Editing a nanobody against a Flavobacteriaceae C2H2-type domain-containing protein

Our target is a C2H2-type domain-containing protein from Flavobacteriaceae.

Target sequence: MKKFICSILGHHYIVTKNVTKHIKEYSCVHCSREVTTDVNGNLSLLTPENKEINSTLEDLYNKRRETHQVA

Starting nanobody, numbered sequentially along the chain: QVQLVESGGGLVQPGGSLRLSCAASGIDFDLPLMGWYRQAPGKQRELVARSTTGNTGRYADSVKGRFTISRDNDKSTVYLQMNSLKPEDTAVYYCNIYYLDDDDGSIGLSWGQGTQVTVSS

Co-folded model of the target and the binder:
């Protein structure tokens, strides 16, 4: 039912997580389809693999920010 | 710039073993996001194994229990230990790495050149 709405109206994504300043995760408000920023700057499916990649990149991003704040 | 060089491919009989290496340069090797993919003729490139956080790895179902990804940070190298090889494992094997490309956290991706693995009697 919710998927049918997306086939007519398209997906309406809202940000669910800011992984870094440039990498974000999104969910469709109608069907809960999840997507994320890919290497080309486009949106692609938030697969379990991409979620693990995002988690690791987030940790490195935060570690980098901690290092710069200390300096 | 990030560069990856694979090695260790070759010809092996069914049931044999090979260990692939992927040496990285141009990046701090504390990043755990290296992975192995393979591409057989006429097929799409597919994920084989990816190192995630810690010592854990993610594996394609077709290789679980036979392949093991590992890393040596002192040598800036990731390995793929391939055991119980089958003809279906014949492919060019590539490593890749995801990294942060700038201070604002843009995603970067680099690939190696590939190494041929052939499993045949």
């Amino acid at each position: 039912m919710k998927k049918f709405i997306c086939s007519i109206l398209g997906h309406h994504y809202i940000v669910t997580k800011n992984v870094t300043k440039h990498i974000k995760e999104y969910s469709c408000v109608h069907c809960s389809r999840e997507v994320t920023t890919d290497v080309n700057g486009n949106l692609s499916l938030l697969t379990p693999e991409n979620k693990e990649i995002n988690s690791t990149l987030e940790d490195l991003y935060n570690k980098r920010r901690e290092t710069h704040q200390v300096a | 710039q990030v560069q990856l060089v694979e090695s260790g491919g070759g010809l092996v009989q069914p049931g044999g073993s090979l260990r692939l290496s992927c040496a990285a340069s141009g990046i701090d090797f504390d990043l755990p996001l290296m992975g192995w993919y393979r591409q057989a003729p006429g097929k799409q490139r597919e994920l084989v194994a990816r190192s995630t956080t810690g010592n854990t790895g993610r594996y394609a179902d077709s290789v679980k229990g036979r392949f093991t990804i590992s890393r040596d940070n002192d040598k800036s190298t990731v390995y793929l230990q391939m055991n119980s090889l089958k003809p279906e494992d014949t492919a060019v094997y590539y490593c890749n790495i995801y990294y942060l490309d700038d201070d604002d956290g843009s995603i970067g991706l680099s690939w190696g050149q590939g190494t041929q693995v052939t499993v045949s009697s």

Every structure here is computed, and every statement about binding is drawn from those predictions, with nothing measured.

We begin with p.Arg50Thr + p.Tyr98Ser. In the binder's CDR2, Arg50 forms a salt bridge with target Glu49 and lies against Ile53, which CDR3's Tyr98 also touches. The pair is predicted to be strongly deleterious, so the starting design remains the incumbent, our best so far. No reliable binding arrangement emerges. Plausibly, two short polar side chains can neither pair with the charge nor cover the isoleucine.

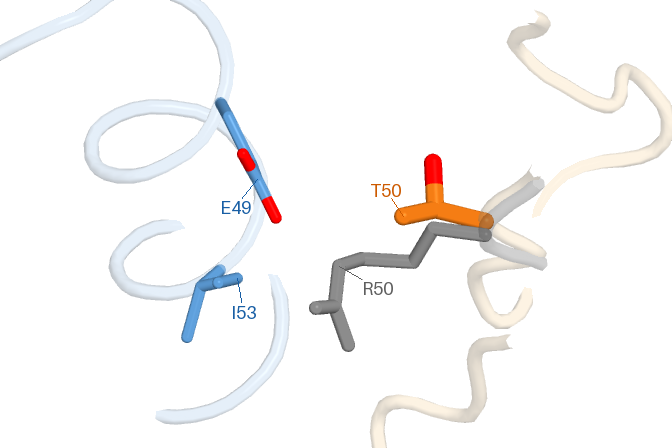
Binder edit p.Arg50Thr, laid onto the earlier design's pose near target Glu49 and Ile53, with the old side chain gray, the new one orange and target residues blue. In every panel, a dashed line is a polar contact in that particular model; the description keeps to bonds found in a majority of the models.

Next comes p.Leu100Asn + p.Asp103Glu, both in CDR3. Leu100 nestles among the target's helical Leu57, Leu60, Tyr61 and Arg64, while Asp103 grazes Tyr61 and His68. This trial is predicted to be very harmful, and the nanobody cannot be placed with confidence. A polar amide on that largely hydrophobic patch is the likelier problem, though the edits are not separated.

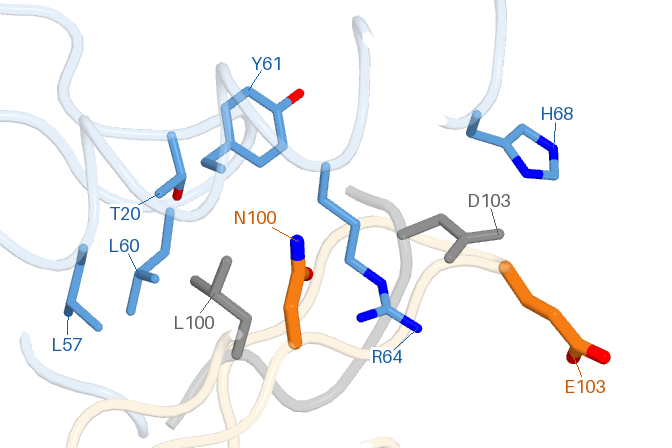
Binder edits p.Leu100Asn + p.Asp103Glu, with target Leu57, Leu60, Tyr61, Arg64 and His68.

Now take p.Arg58His + p.Leu109Ile. CDR2's Arg58 pairs with target Glu52, and CDR3's Leu109 rests on target Val39. The predicted effect is severely deleterious, again without a trustworthy pose. Histidine is shorter than arginine and mostly uncharged, so it may fail to keep the salt bridge.

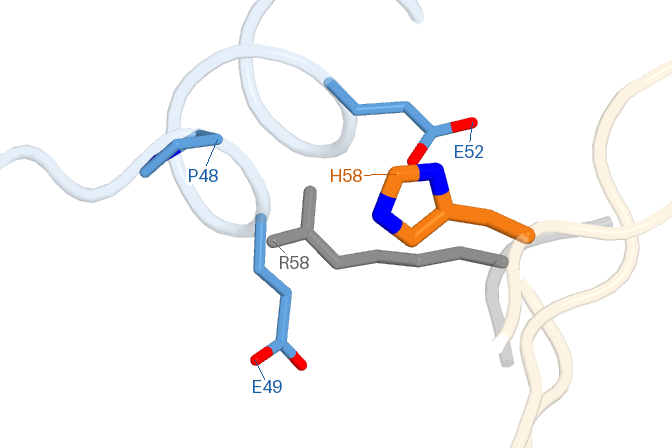
Binder edit p.Arg58His, with target Pro48, Glu49 and Glu52.

In p.Asp102Trp + p.Ser106Asn, both CDR3 residues are peripheral: each brushes target His22, and Asp102 also skims Arg64. The combination is predicted to be highly harmful. The pose becomes uncertain, and such faint original contacts do not explain why.

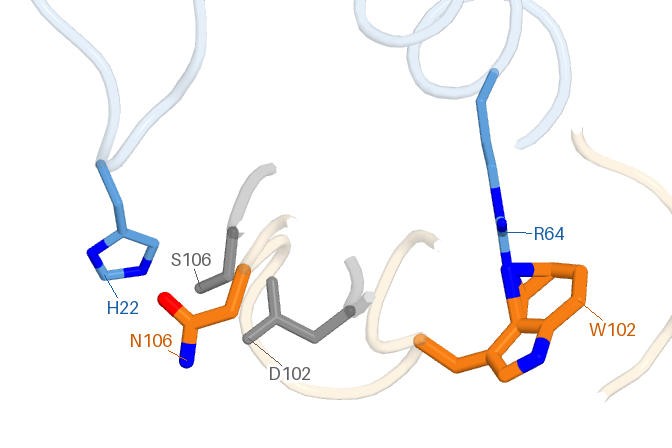
Binder edits p.Asp102Trp + p.Ser106Asn, with target His22 and Arg64.

With p.Tyr99Met + p.Ser106Leu we stay in CDR3, where Tyr99 only just reaches target Leu57 and Ser106 target His22. A strongly deleterious effect is predicted, with no dependable complex to inspect. These residues might support the loop's shape, but the contacts offer no answer.

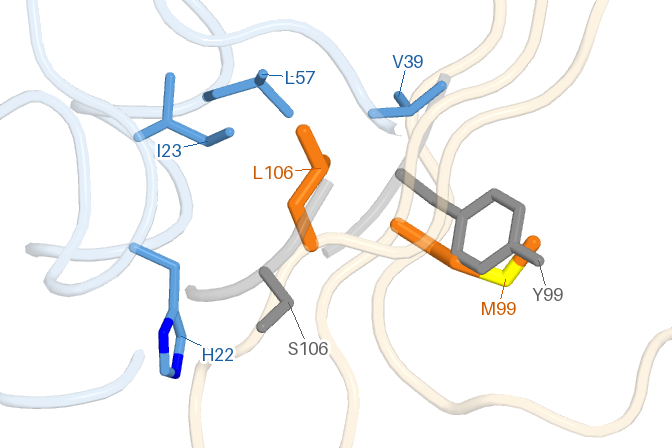
Binder edits p.Tyr99Met + p.Ser106Leu, with target His22, Ile23, Val39 and Leu57.

Consider p.Tyr98Phe + p.Leu100Phe + p.Leu109Glu. The original residues cover target Ile53, the patch around Leu60, and Val39, respectively. Together the edits are predicted to be harmful. Phe98 adds Val39 and Leu57, Phe100 lets go of Leu57, and Glu109 stays against Val39. Binder Asp104 and Gly105 lose their backbone hydrogen bonds to target Lys21 and Thr20. A charge pressed against valine is a reasonable suspect.

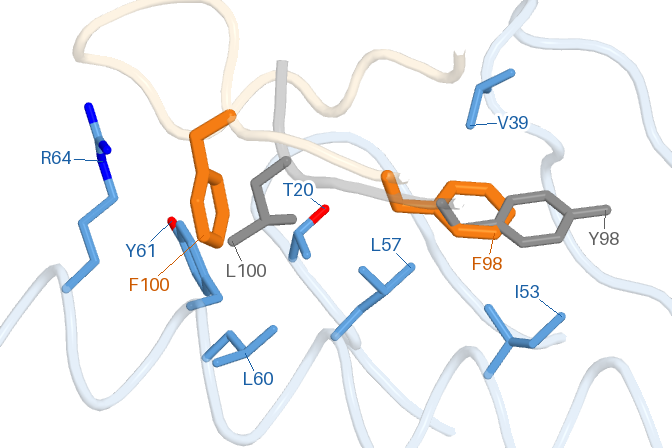
Binder edits p.Tyr98Phe + p.Leu100Phe, with target Val39, Ile53, Leu57, Leu60, Tyr61 and Arg64.

The next trial is p.Arg50Ala + p.Ser106Gln, replacing the binder's partner for target Glu49 and Ile53 and its light touch on His22. It is predicted to be plainly deleterious. Ala50 makes no lasting contact, although Gln106 settles against His22 and binder Pro32 gains target Leu60. Those gains probably cannot repay the lost salt bridge.

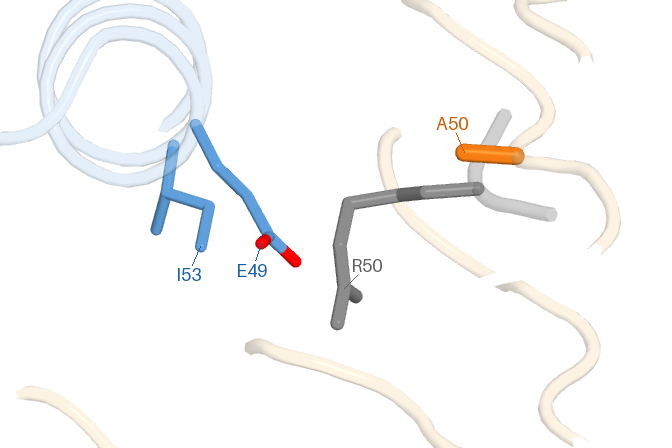
Binder edit p.Arg50Ala, with target Glu49 and Ile53.

We turn to p.Leu100Arg + p.Asp102Asn + p.Leu109Val. The leucines sit on the target's Leu60 patch and Val39, with Asp102 at the fringe of His22 and Arg64. These edits are predicted to be very harmful, leaving no credible pose. Arg100 would bring a positive charge onto hydrophobic surface beside target Arg64, which may account for it.

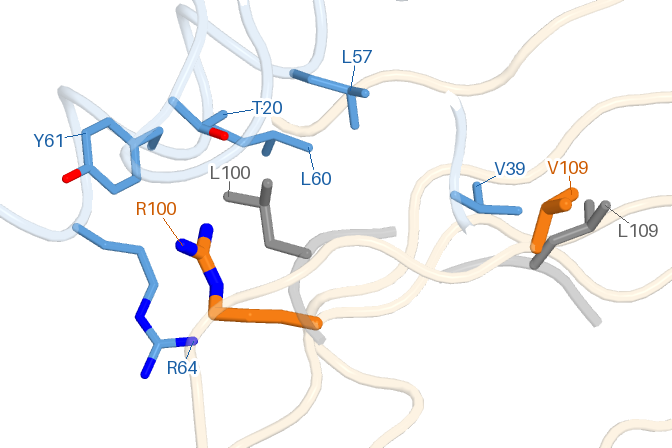
Binder edits p.Leu100Arg + p.Leu109Val, with target Val39, Leu57, Leu60, Tyr61 and Arg64.

Then comes p.Leu31Phe + p.Tyr99Leu + p.Asp104Arg. CDR1's Leu31 leans on target Leu60, and Tyr99 grazes Leu57. Asp104 lies against target Lys21 and His22, holding the lysine by a salt bridge and a backbone hydrogen bond. The set is predicted to be severely deleterious. Phe31 keeps Leu60, but Leu99 and Arg104 have no stable partners. Reversing the charge opposite a lysine likely pushes the loop away.

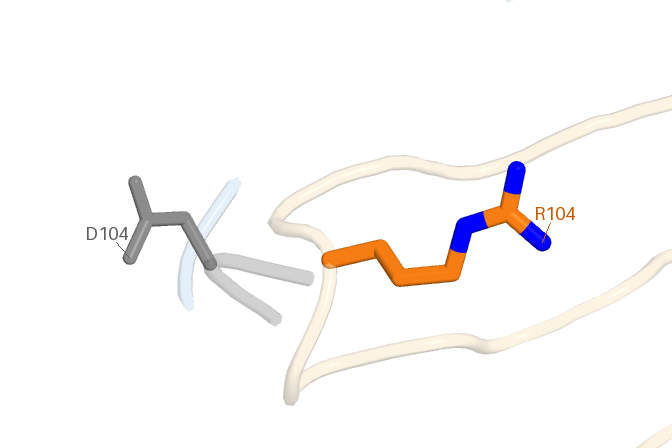
Binder edit p.Asp104Arg, with the old binder laid onto the new pose and no target residue near enough to draw.

Our next trial is p.Leu31Phe + p.Pro32Ser + p.Thr52Leu. In CDR1, Leu31 contacts target Leu60 and Pro32 skims Thr56, while CDR2's Thr52 has no consistent partner. This combination is predicted to be beneficial and becomes the incumbent. Phe31 lies against target Lys63 and Arg64, Ser32 brushes Leu60, and Leu52 meets target Glu52. Binder Tyr98 gains Leu57, though Leu100 releases Leu57 and Leu60, and Asp104 loses its backbone bond to Lys21. Larger hydrophobic groups may help by covering the carbon stretches of charged side chains, but no single edit can take the credit.

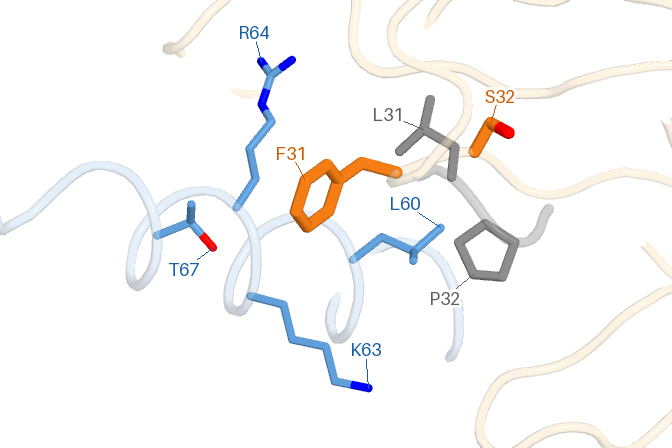
Binder edits p.Leu31Phe + p.Pro32Ser, with the old binder laid onto the new pose beside target Leu60, Lys63, Arg64 and Thr67.

On that background we try p.Arg58Asn + p.Asp104Val. Arg58 holds target Glu52 by packing and a salt bridge, and Asp104 rests on Lys21. The prediction is strongly harmful. Asn58 still hydrogen-bonds to Glu52, Val104 makes only glancing contacts, and binder Asp28 loses a salt bridge to target Arg64. Removing charges that complement the target at both sites is a plausible cause.

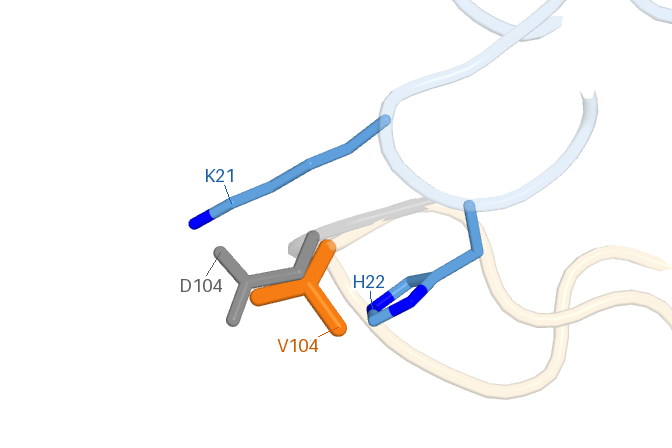
Binder edit p.Asp104Val, with target Lys21 and His22.

Now we have p.Asp102Tyr + p.Asp104Leu. In the incumbent, Asp102 makes a backbone hydrogen bond to target Arg64, and Asp104 contacts Lys21. The pair is predicted to be deleterious. Tyr102 merely brushes Arg64 and Leu104 skims Tyr61, while binder Asp28 and Asp103 both lose salt bridges to Arg64. This basic surface seems to prefer an acidic loop.

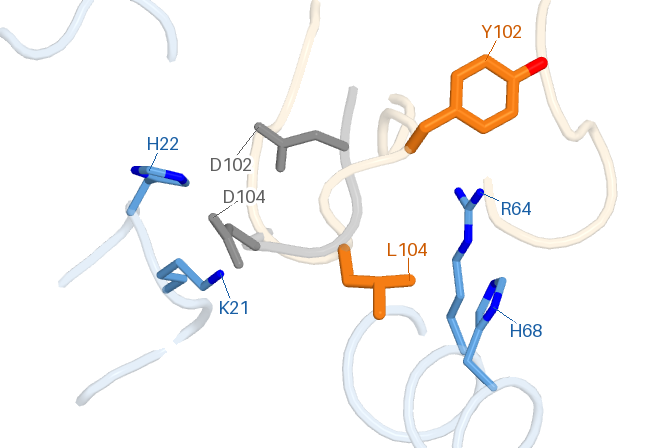
Binder edits p.Asp102Tyr + p.Asp104Leu, with target Lys21, His22, Arg64 and His68.

Next is p.Leu100Phe + p.Ile107Val. Leu100 now touches target Tyr61 and Arg64, and Ile107, also in CDR3, spans Ile23, Val39 and Leu57. The edits are predicted to be helpful, and both enter the incumbent. Phe100 reaches Leu60 as well, while Val107 keeps Ile23 and Val39 but releases Leu57. The ring may fill the helical patch better. It also appeared in an earlier harmful combination, so any benefit depends on its company.

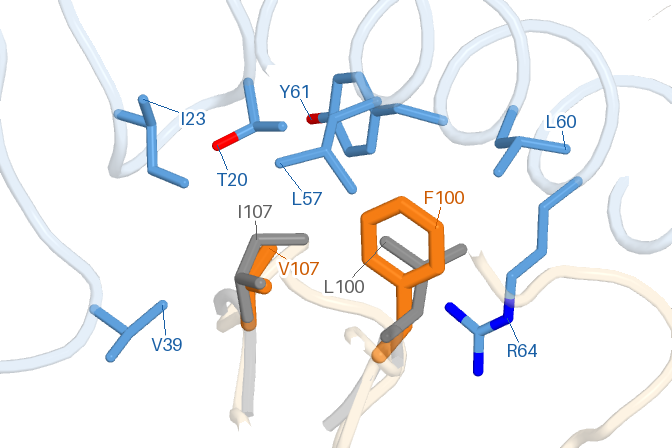
Binder edits p.Leu100Phe + p.Ile107Val, with target Ile23, Val39, Leu57, Leu60, Tyr61 and Arg64.

From here we test p.Leu33Val + p.Gly105Asp + p.Gly108Ala. CDR1's Leu33 covers target Ile53, Thr56 and Leu57. In CDR3, Gly105 hydrogen-bonds through its backbone to target Thr20, and Gly108 grazes Val39. The result is predicted to be neutral, and the incumbent stands. Val33 loses Ile53, and Ala108 adds little. Asp105 trades Thr20 for contact with Tyr61 and a salt bridge to Arg64, so gains and losses may cancel.

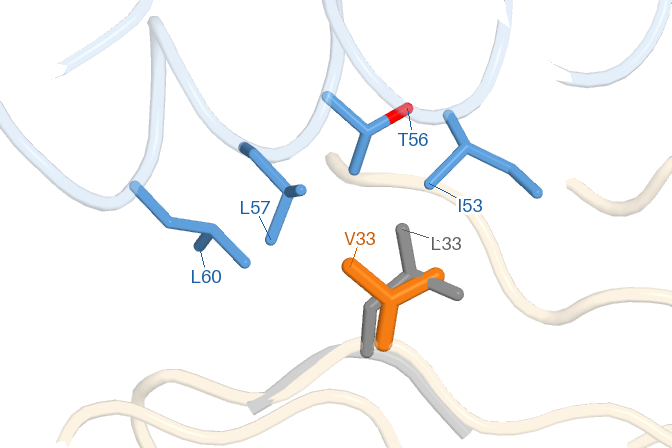
Binder edit p.Leu33Val, with target Ile53, Thr56, Leu57 and Leu60.

In p.Leu33Pro + p.Ser106Ala, we replace that same leucine on target Ile53, Thr56 and Leu57, and the serine skimming His22. This is predicted to be highly deleterious. Ala106 rests on His22, and Pro33 loses Ile53. Binder Phe31 slips from Lys63 and Arg64 to Leu60, and Asp28 loses its salt bridge. Since valine gave up Ile53 without such a penalty, proline's backbone constraint may be displacing CDR1.

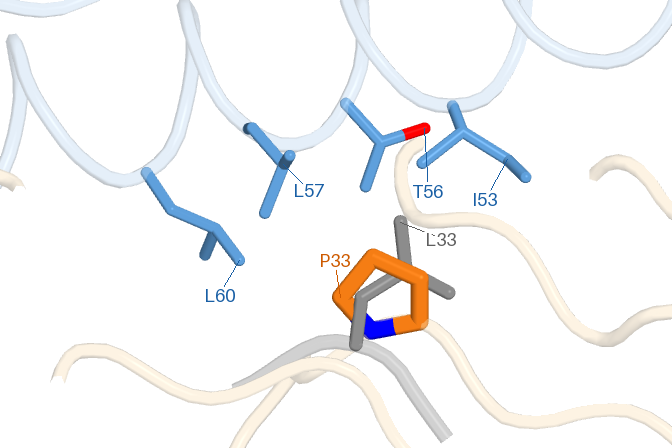
Binder edit p.Leu33Pro, with target Ile53, Thr56, Leu57 and Leu60.

Now consider p.Thr53Ser + p.Ser106Ala + p.Gly108Ala. CDR2's Thr53 lies against target Asp59 and Leu60, while the others brush His22 and Val39. The trio is predicted to be harmless but brings no gain, so it is not kept. Ser53 swaps packing for a hydrogen bond to Asp59, both alanines stay peripheral, and binder Gly105 loses its bond to Thr20. Tolerance of Ala106 here points further toward proline in the previous trial.

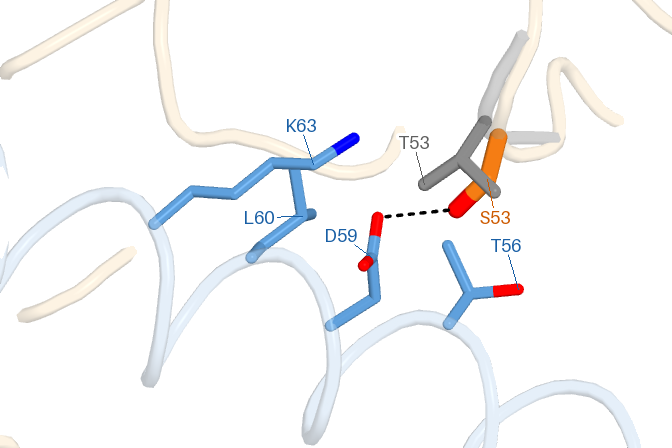
Binder edit p.Thr53Ser, with target Thr56, Asp59, Leu60 and Lys63.

We move to p.Tyr98Phe + p.Gly105Asp. Tyr98 now covers target Val39, Ile53 and Leu57, and Gly105 bonds to Thr20. A neutral effect is predicted, leaving the incumbent in place. Phe98 keeps the same partners, suggesting that the hydroxyl is dispensable. Binder Asp105 and Asp102 gain salt bridges to target Arg64 as Asp103 loses its own, so the acids may simply be exchanging roles.

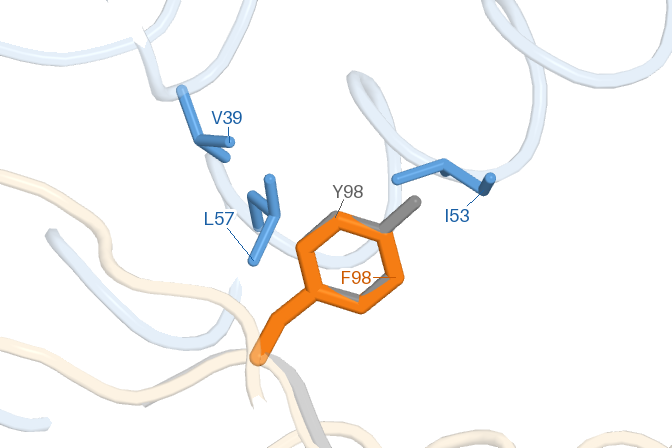
Binder edit p.Tyr98Phe, with target Val39, Ile53 and Leu57.

Take p.Leu33Val + p.Gly108Ala, where the leucine covers target Ile53, Thr56 and Leu57 and the glycine skims Val39. This pair is predicted to be neutral and is not adopted. Val33 gives up Ile53, binder Tyr98 loses Leu57, and Ala108 remains marginal. The similar outcome with Asp105 included suggests that its salt bridge offers little net gain.

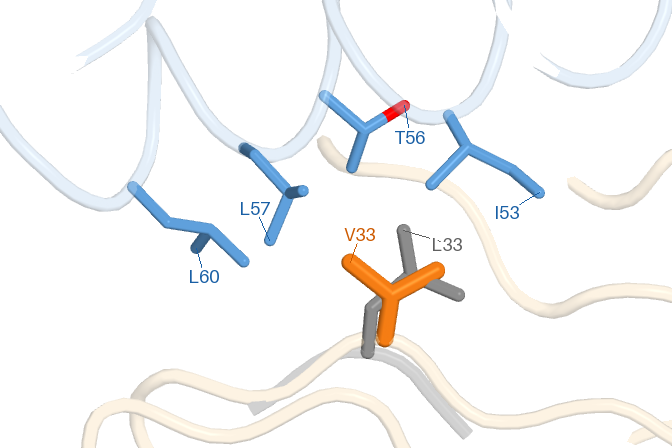
Binder edit p.Leu33Val, with target Ile53, Thr56, Leu57 and Leu60.

The overall best design therefore carries p.Leu31Phe + p.Pro32Ser + p.Thr52Leu + p.Leu100Phe + p.Ile107Val. It is predicted to be far better than the start, with moderate confidence in its interface.

Final nanobody: QVQLVESGGGLVQPGGSLRLSCAASGIDFDFSLMGWYRQAPGKQRELVARSLTGNTGRYADSVKGRFTISRDNDKSTVYLQMNSLKPEDTAVYYCNIYYFDDDDGSVGLSWGQGTQVTVSS

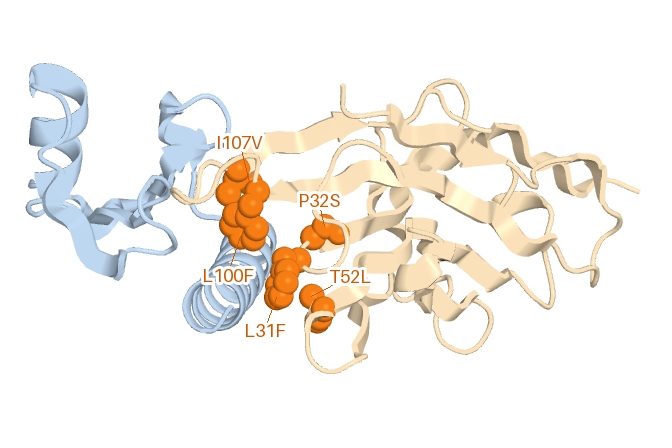
The whole final complex, with the target pale blue, the binder pale orange and side chains that differ from the start as orange spheres.

So what does this target want? The predictions favor hydrophobic cover across its helical face and neighboring loops, although every edit was tested in combination. That means an aromatic ring at binder position 98 over target Val39, Ile53 and Leu57, and leucine or valine at 33 against Thr56 and Leu57. In the best design, Phe100 covers target Leu60, Tyr61 and Arg64, Phe31 lies along Lys63, Arg64 and Thr67, and Leu52 meets Glu52. Binder Val107 and Leu109 cover Val39, with Val107 also reaching Ile23.

Around that core, the predictions favor matched charges. Binder Arg50 and Arg58 face target Glu49 and Glu52, supported by a hydrogen bond from framework Tyr37 to Glu49. Binder Asp28, Asp102 and Asp103 gather at target Arg64, and Asp104 faces Lys21. They disfavor combinations that strip those arginines or the acids at 102 and 104, put polar or charged groups at 100, add a charge at 109, or place proline at 33. Serine at 53, aspartate at 105 and alanine at 106 or 108 appear tolerated, without a predicted advantage.